The binder in this design run covered a stretch of β-strand on its target, along with the neighbouring loops and a short helical patch. That target was ribonuclease P protein component 1 from a Candidatus Lokiarchaeota archaeon, or possibly one domain of it.

Target sequence: MKIKPRNIINQKLIGLRVQVLSVHNNLPKWEGLIIDETKNLFIISEKNKKKEIRIPKNGNLFRFYVKNKIIEVNGSLLIGRPEYRIKMKRKY

The starting design was a minibinder of 83 residues: MSKIYTLNPAEASEDNKETIILKIQKDEDGEKKMVKLREELFKERIFYVLEVEDGKAIFNIYPKKKADKFKEIAKKLGLEILQ

Computed backbone of the complex, before any changes:
């Protein structure tokens, strides 16, 4: 399955490589793989450290790496339980 | 649970976005302008999805009613709006 830039908000994000940034520079605060998410948090397996960190969606920028593209998202757009946020994949 | 006044998933719908394309200035000045834009967008509660393609920064901004404010900020910073 491909994640397209214009619909990343509605996509399942578990398994994607991500960098977490502040708004003030391009230096990532954390990076790794998304292994789980809640309404308000991503759980990220931090690169090269074998530990999990809990990162708020609000107030952070997220750079997702999808094939040969980088998609940067204001985390406030990603608030919500995964099943609700991915609503377009459910049948009514 | 946190309130959804900032932006909830329903407000992040395709019906509530505006696409604005900026030309990428590939030097230190351009990078500073983009960081300043990011800071201003956070202050103004303008949320975005950004994709970079072929020298273009493709912004999908939310809520779409703030598209004029986005353009105003971008122009003030010296960023070139393509669409």
């Amino acid at each position: 399955m491909k994640i397209k830039p214009r619909n990343i908000i509605n996509q399942k994000l578990i398994g994607l490589r991500v960098q977490v940034l502040s708004v003030h520079n391009n230096l990532p605060k954390w990076e790794g793989l998304i292994i789980d998410e809640t309404k308000n948090l991503f759980i990220i397996s931090e690169k090269n450290k074998k530990k999990e960190i809990r990162i708020p969606k609000n107030g952070n920028l997220f750079r997702f790496y999808v094939k040969n593209k980088i998609i940067e998202v204001n985390g406030s757009l990603l608030i919500g339980r995964p099943e609700y946020r991915i609503k377009m994949k459910r049948k009514y | 649970m946190s309130k959804i006044y900032t932006l909830n998933p329903a407000e992040a719908s395709e019906d509530n976005k505006e696409t604005i394309i900026l030309k990428i200035q590939k030097d230190e000045d351009g990078e500073k302008k983009m960081v300043k834009l990011r800071e201003e967008l956070f202050k103004e509660r303008i949320f975005y999805v950004l994709e970079v393609e072929d020298g273009k920064a493709i912004f999908n901004i939310y809520p779409k009613k703030k598209a004029d404010k986005f353009k105003e900020i971008a122009k003030k910073l010296g960023l070139e709006i393509l669409q």

The binder's second strand paired with the target's backbone at Glu72 and Asn74, while its first helix lay against the target loop running from Val23 to Asn26. Nothing here was measured: the structures were predicted, and the effect of each mutation was inferred from those predictions. Each candidate was made by mutating the best design so far and was then compared with it.

The first candidate was E51S, in the binder's second strand, where Glu51 rested on the target's Pro5 and formed a salt bridge with its Lys69. The modelled interaction got stronger, and the mutation was kept. Serine still touched Pro5 but gave up the salt bridge. An exposed ion pair competes with water and may be worth little, though the contacts did not explain the gain.

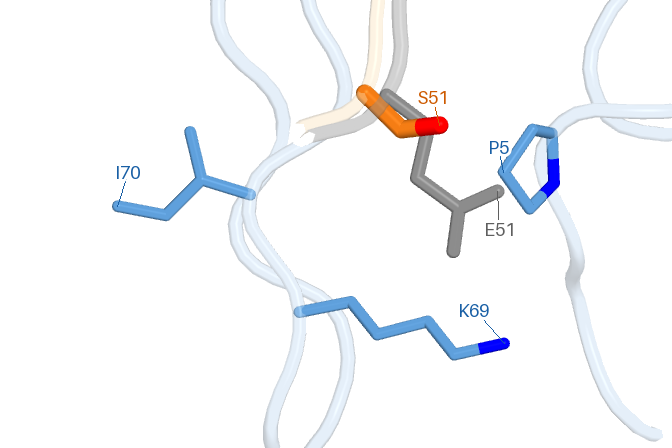
E51S near the target's Pro5, Lys69 and Ile70, with the old side chain in gray, the new one in orange and target residues in blue. The close-ups each come from a single predicted structure, whose polar contacts are dashed; a bond that most other predictions lack is treated as absent in the text.

Next came L7T/E39L/V49A. The binder's Leu7, in a loop, grazed the target's Ser76 and Leu77. Its helical Glu39 hydrogen-bonded to the target's His24, and its strand residue Val49 sat against the target's Pro5, Ile8 and Val73. Together the mutations weakened the modelled interaction. Thr7 gained a hydrogen bond to the Ser76 backbone, but Leu39 lost the one to His24, and Ala49 hardly reached its neighbours. Thinner hydrophobic packing was a plausible cause, although no mutation was isolated.

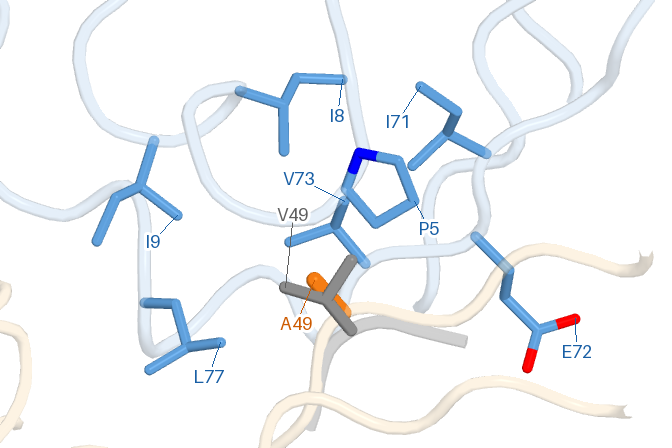
V49A among the target's Pro5, Ile8, Val73 and nearby residues.

P9E replaced a binder loop proline that leaned on the target's Met88. The modelled interaction stayed about the same. Glutamate found no lasting partner, suggesting that the proline's contact had contributed little.

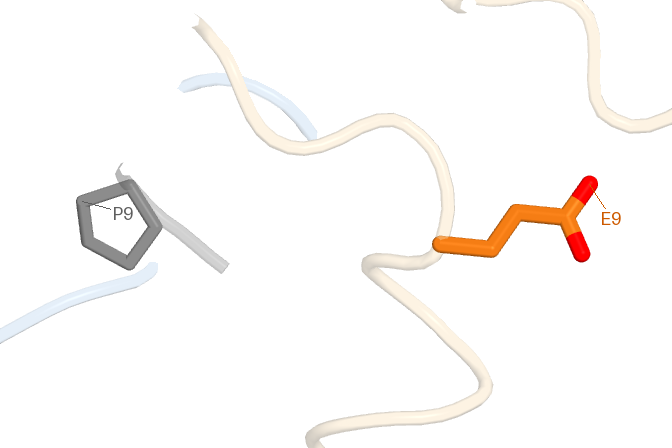
P9E, with the old binder laid onto the new pose and no target residue close enough to draw.

R38Q changed the binder's first helix. Arg38 hydrogen-bonded to the target's Asn26, lay against its Leu61 and formed a salt bridge with its Glu72, despite being close to its positively charged Arg63. With glutamine, the modelled interaction became much weaker, and the binder could no longer be placed with confidence. The shorter, neutral side chain probably could not match arginine's combination of reach and hydrogen bonding.

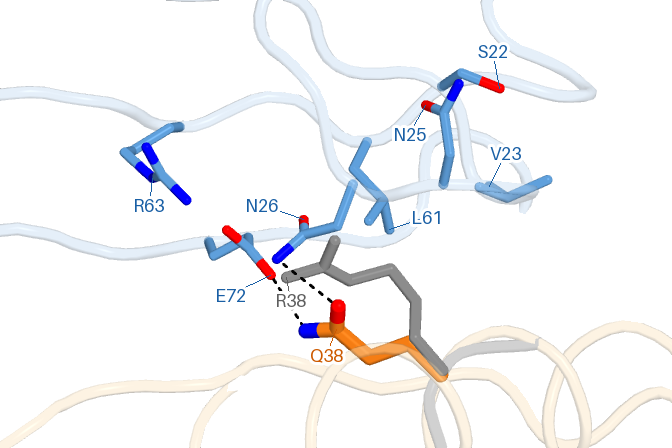
R38Q beside the target's Asn26, Leu61, Arg63 and Glu72.

In Q25E, the residue replaced was a binder loop glutamine with no steady contact with the target. There was no real change in the modelled interaction. Glutamate made no steady contact either, so the added charge presumably had little to act on.

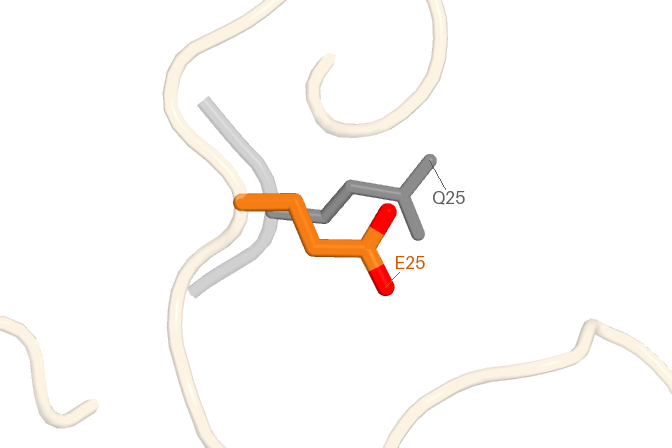
Q25E, with no target residue near enough to be shown.

R38Q/E39R/F47M combined two helix mutations with one in the second strand. The binder's Arg38 and Glu39 engaged the target around Asn26 and His24, while its Phe47 covered the target's Asn74, Ser76 and Leu77. The modelled interaction weakened sharply. Met47 kept all three neighbours, but Arg39 only brushed His24, and Gln38, though hydrogen-bonded to Asn26 and Glu72, no longer packed against Leu61. R38Q had been damaging alone, making it the likeliest cause.

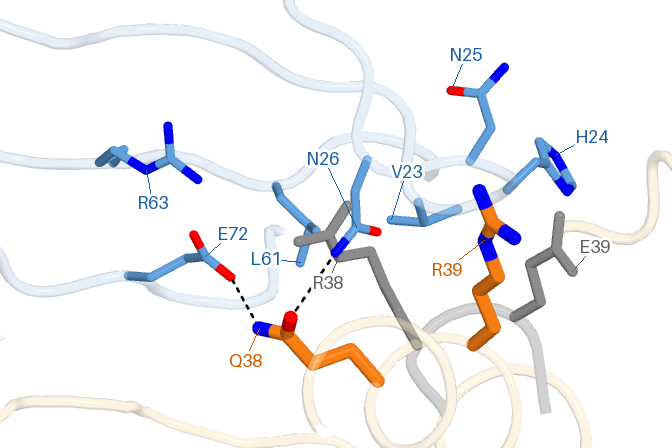
R38Q and E39R facing the target's His24, Asn26, Leu61 and Glu72.

Y62F removed the hydroxyl from Tyr62, which sat in the binder's third strand against the target's Ile9 and Leu77. This left the modelled interaction essentially unchanged. Phenylalanine held on to Leu77 but not Ile9, so neither the hydroxyl nor that second contact seemed necessary.

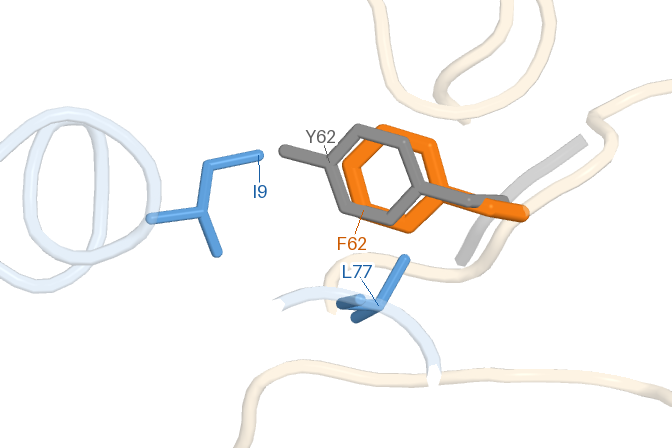
Y62F next to the target's Ile9 and Leu77.

K17R swapped one positive side chain for another in a binder loop, where Lys17 lay near the like charge of the target's Arg6. A stronger modelled interaction resulted, making this the best design so far. Arg17 packed against Arg6 and hydrogen-bonded to its backbone, which apparently outweighed the repulsion. Elsewhere, the binder's Arg38 lost its salt bridge to the target's Glu72, a hint that its value lay in more than that ion pair.

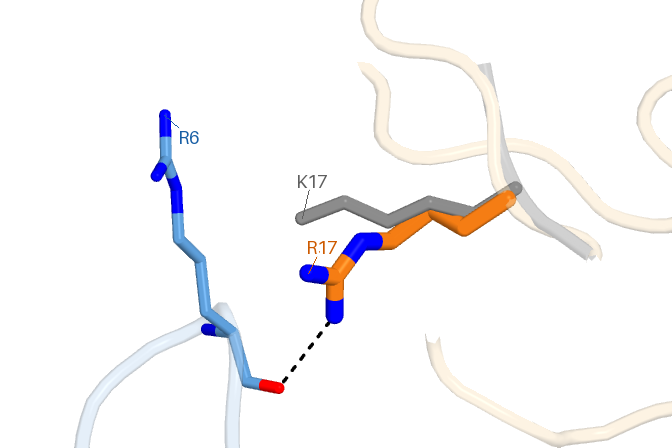
K17R alongside the target's Arg6.

E39K reversed the charge of the binder's Glu39, which touched and hydrogen-bonded to the target's His24. The modelled interaction held roughly steady. Lysine merely skimmed the target's His24, Asn25 and Asn26, so the hydrogen bond appeared dispensable.

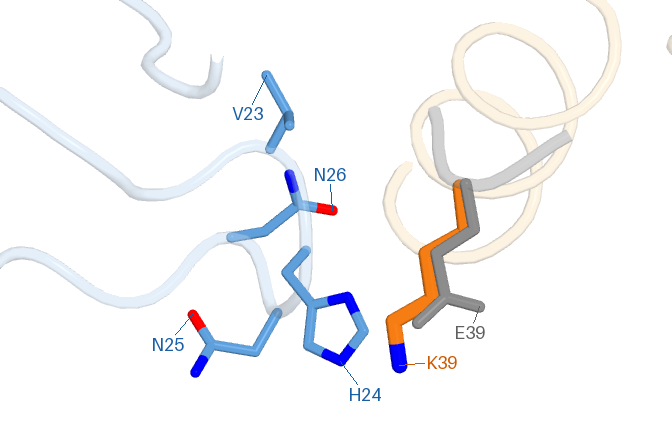
E39K by the target loop from Val23 to Asn26.

F47E put a charge in place of the binder ring that covered the target's Asn74, Ser76 and Leu77. The result was a far weaker modelled interaction. Glutamate still touched Asn74 and Leu77 and even hydrogen-bonded to Ser76, but the binder shifted on the target. One hydrogen bond probably could not repay the cost of drawing a carboxylate out of water and pressing it against leucine.

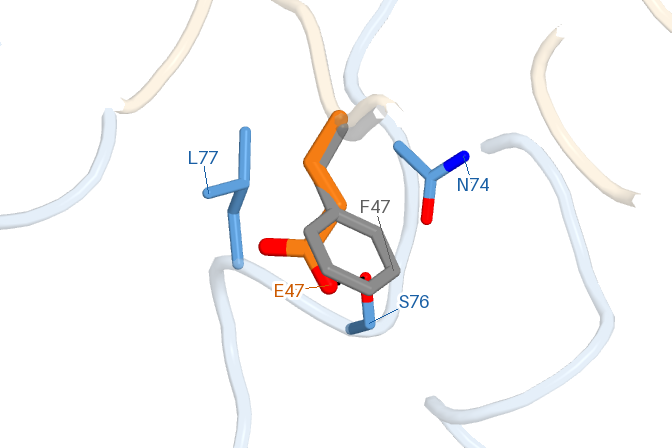
F47E at the target's Asn74, Ser76 and Leu77.

V35T/R38M/E39W altered three residues along the binder's helix. Val35 and Glu39 both touched the target's His24, while Arg38 lay against its Val23 and Leu61 and hydrogen-bonded to its Asn26 and the backbone of Asn25. The modelled interaction fell away steeply, leaving no reliable placement of the binder. Methionine is long but lacks arginine's hydrogen-bond donors, which could explain the result, though the other two mutations may have contributed.

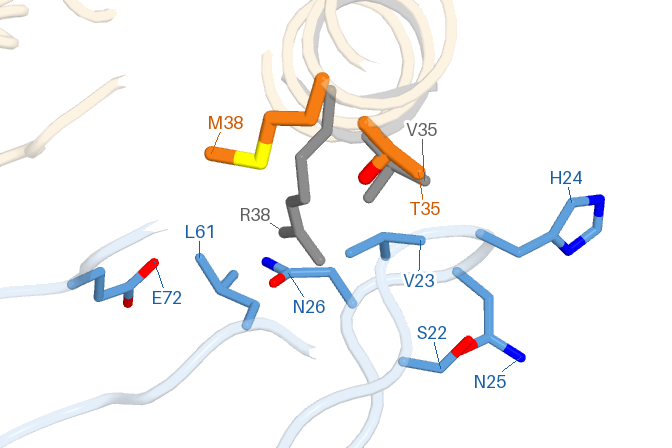
R38M and V35T near the target's Val23, His24, Asn26 and Leu61.

F47L returned to the binder's phenylalanine over the target's Asn74, Ser76 and Leu77. The modelled interaction was about as strong as before. Leucine preserved all three contacts. Set beside the glutamate result, this suggested that the position needed a hydrophobic side chain, but not necessarily a ring.

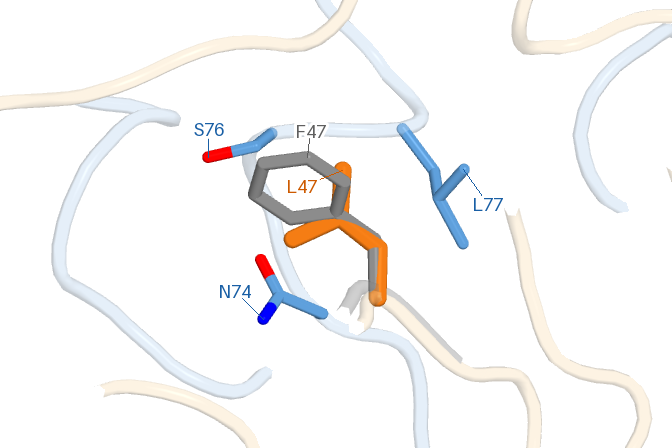
F47L against the target's Asn74, Ser76 and Leu77.

L7I/A12Q/N60I involved two loop residues and one in the binder's third strand. Leu7 had no steady partner at this stage, Ala12 grazed the target's Ile9 and Leu77, and Asn60 just reached its Pro5 and Arg6. The modelled interaction strengthened, and all three mutations were carried forward. Ile7 now packed against the target's Ser76, and Ile60 against Pro5 and Arg6, while Gln12 made only glancing contacts. The added nonpolar packing may have helped, but the credit could not be divided.

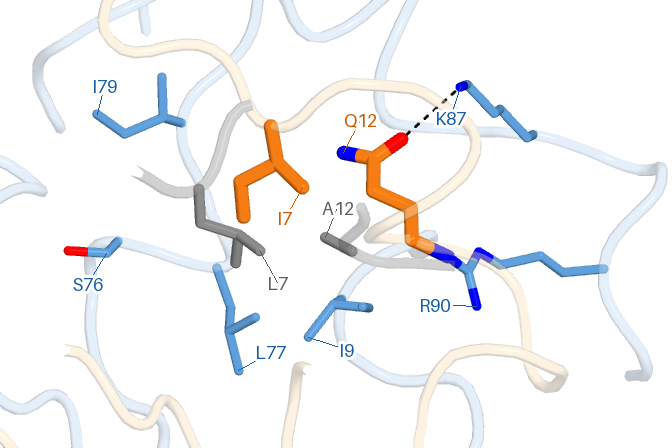
A12Q and L7I near the target's Ile9, Ser76, Leu77, Ile79 and Arg90.

Y5A trimmed a binder loop tyrosine that lightly touched the target's Asn58. It made little difference to the modelled interaction. Alanine had no regular contact, consistent with a position on the fringe of the interface.

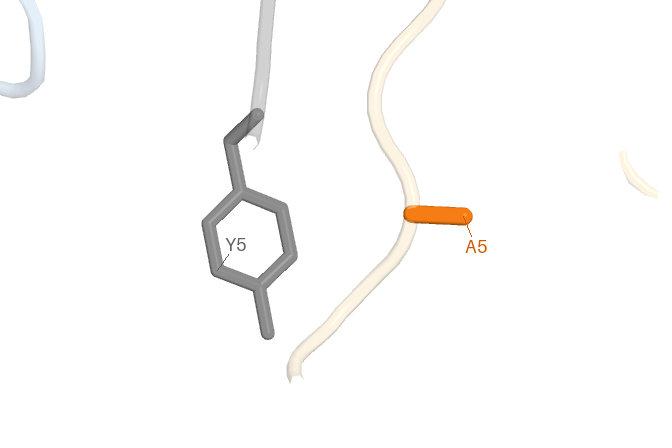
Y5A, shown by overlaying the old binder on the new pose, with no target residue in drawing range.

F42E introduced a charge into the binder's helix, where Phe42 packed against the target's Val23, Gly59, Leu61 and Asn74. The modelled interaction was largely unaffected. Glutamate retained only the Val23 contact, and the contacts did not explain why so much packing could be spared here when the same swap at position 47 had been so costly.

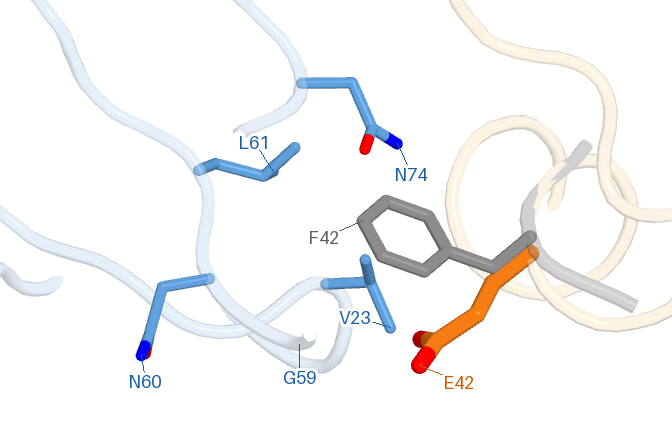
F42E among the target's Val23, Gly59, Leu61 and Asn74.

Y62W enlarged the binder's aromatic residue over the target's Ile9 and Leu77. The modelled interaction again showed no clear change. Tryptophan touched the same pair, and with three aromatic side chains faring alike, ring size seemed to matter little.

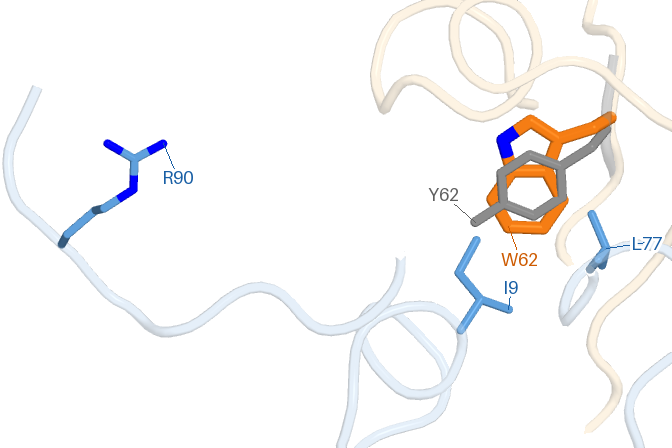
Y62W with the target's Ile9, Leu77 and Arg90.

T6F/P9T/R38Y changed two binder loop residues that had no steady contacts, together with Arg38, which by now hydrogen-bonded to the target's Asn26 and the backbones of its Val23 and Asn25. This made the modelled interaction much weaker. The binder shifted, Tyr38 scarcely reached Asn26, and the new loop residues found no partners. Losing the arginine was again the probable cause, although R38Y was not tested alone.

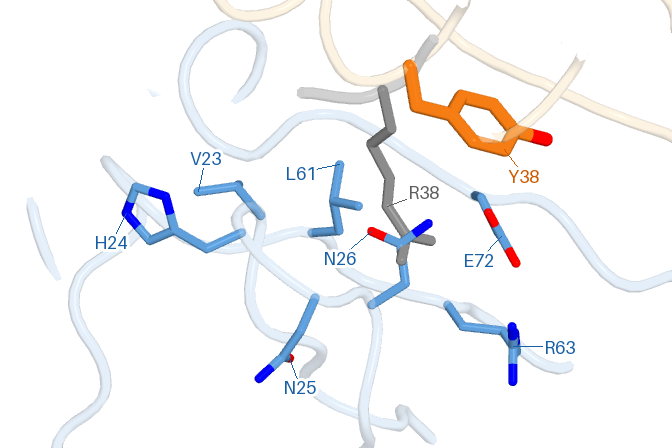
R38Y beside the target's Val23, Asn25, Asn26 and Leu61.

E11D/E39D/L50E shortened two of the binder's glutamates and added another. Glu11, in a loop, had no steady contact, and Glu39 touched the target's Val23 and His24. Leu50, in the second strand, packed against the target's Glu72 and paired with its backbone. The modelled interaction weakened greatly. Asp11 remained out of contact and Asp39 kept the hydrogen bond to His24, but the binder moved. Glu50 preserved the backbone pairing while placing a negative charge beside Glu72, so repulsion was a reasonable suspect, though an unproven one.

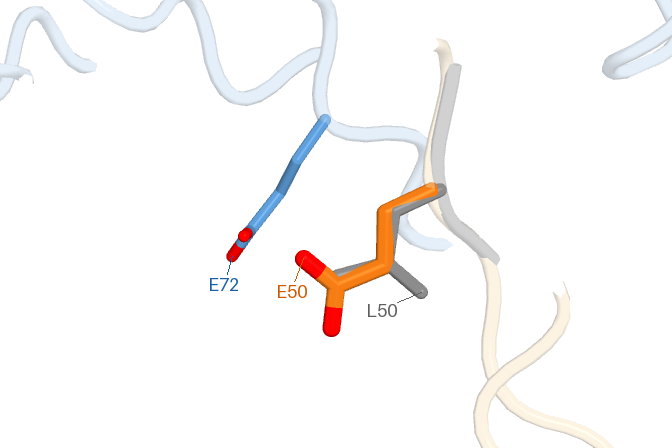
L50E next to the target's Glu72.

The best design overall came from the L7I/A12Q/N60I candidate, which also carried E51S and K17R. Its modelled interaction was far stronger than that of the starting design, and its interface was predicted with confidence.

Final sequence: MSKIYTINPAEQSEDNRETIILKIQKDEDGEKKMVKLREELFKERIFYVLSVEDGKAIFIIYPKKKADKFKEIAKKLGLEILQ

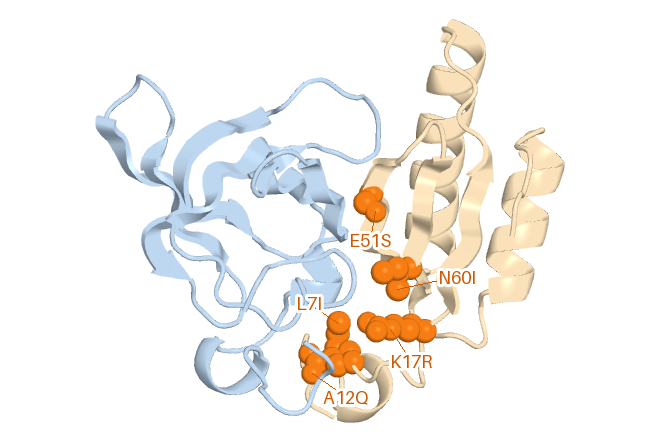
The final complex, with the target in pale blue, the binder in pale orange and side chains that differ from the start as orange spheres.

For this target, the predictions favored a binder strand that paired with the target's Glu72 and Asn74 through positions 50 and 48, beside a helix presenting arginine at position 38. Every candidate that replaced that arginine fared far worse, probably because it both packed against the target's Leu61 and hydrogen-bonded to the loop from Val23 to Asn26. Binder position 47 called for a hydrophobic side chain, phenylalanine or leucine, over the target's Leu77.

Around this core, the predictions favored serine over glutamate at binder position 51, and arginine at 17 to reach the backbone of the target's Arg6. Isoleucines at 7 and 60 with glutamine at 12 helped as a group. Binder positions 5, 9, 25, 39, 42 and 62 tolerated the single mutations tried. The changes to avoid were losing Arg38 and putting glutamate at 47, along with, less certainly, shrinking the binder's Val49 or placing a negative charge at 50 beside the target's Glu72.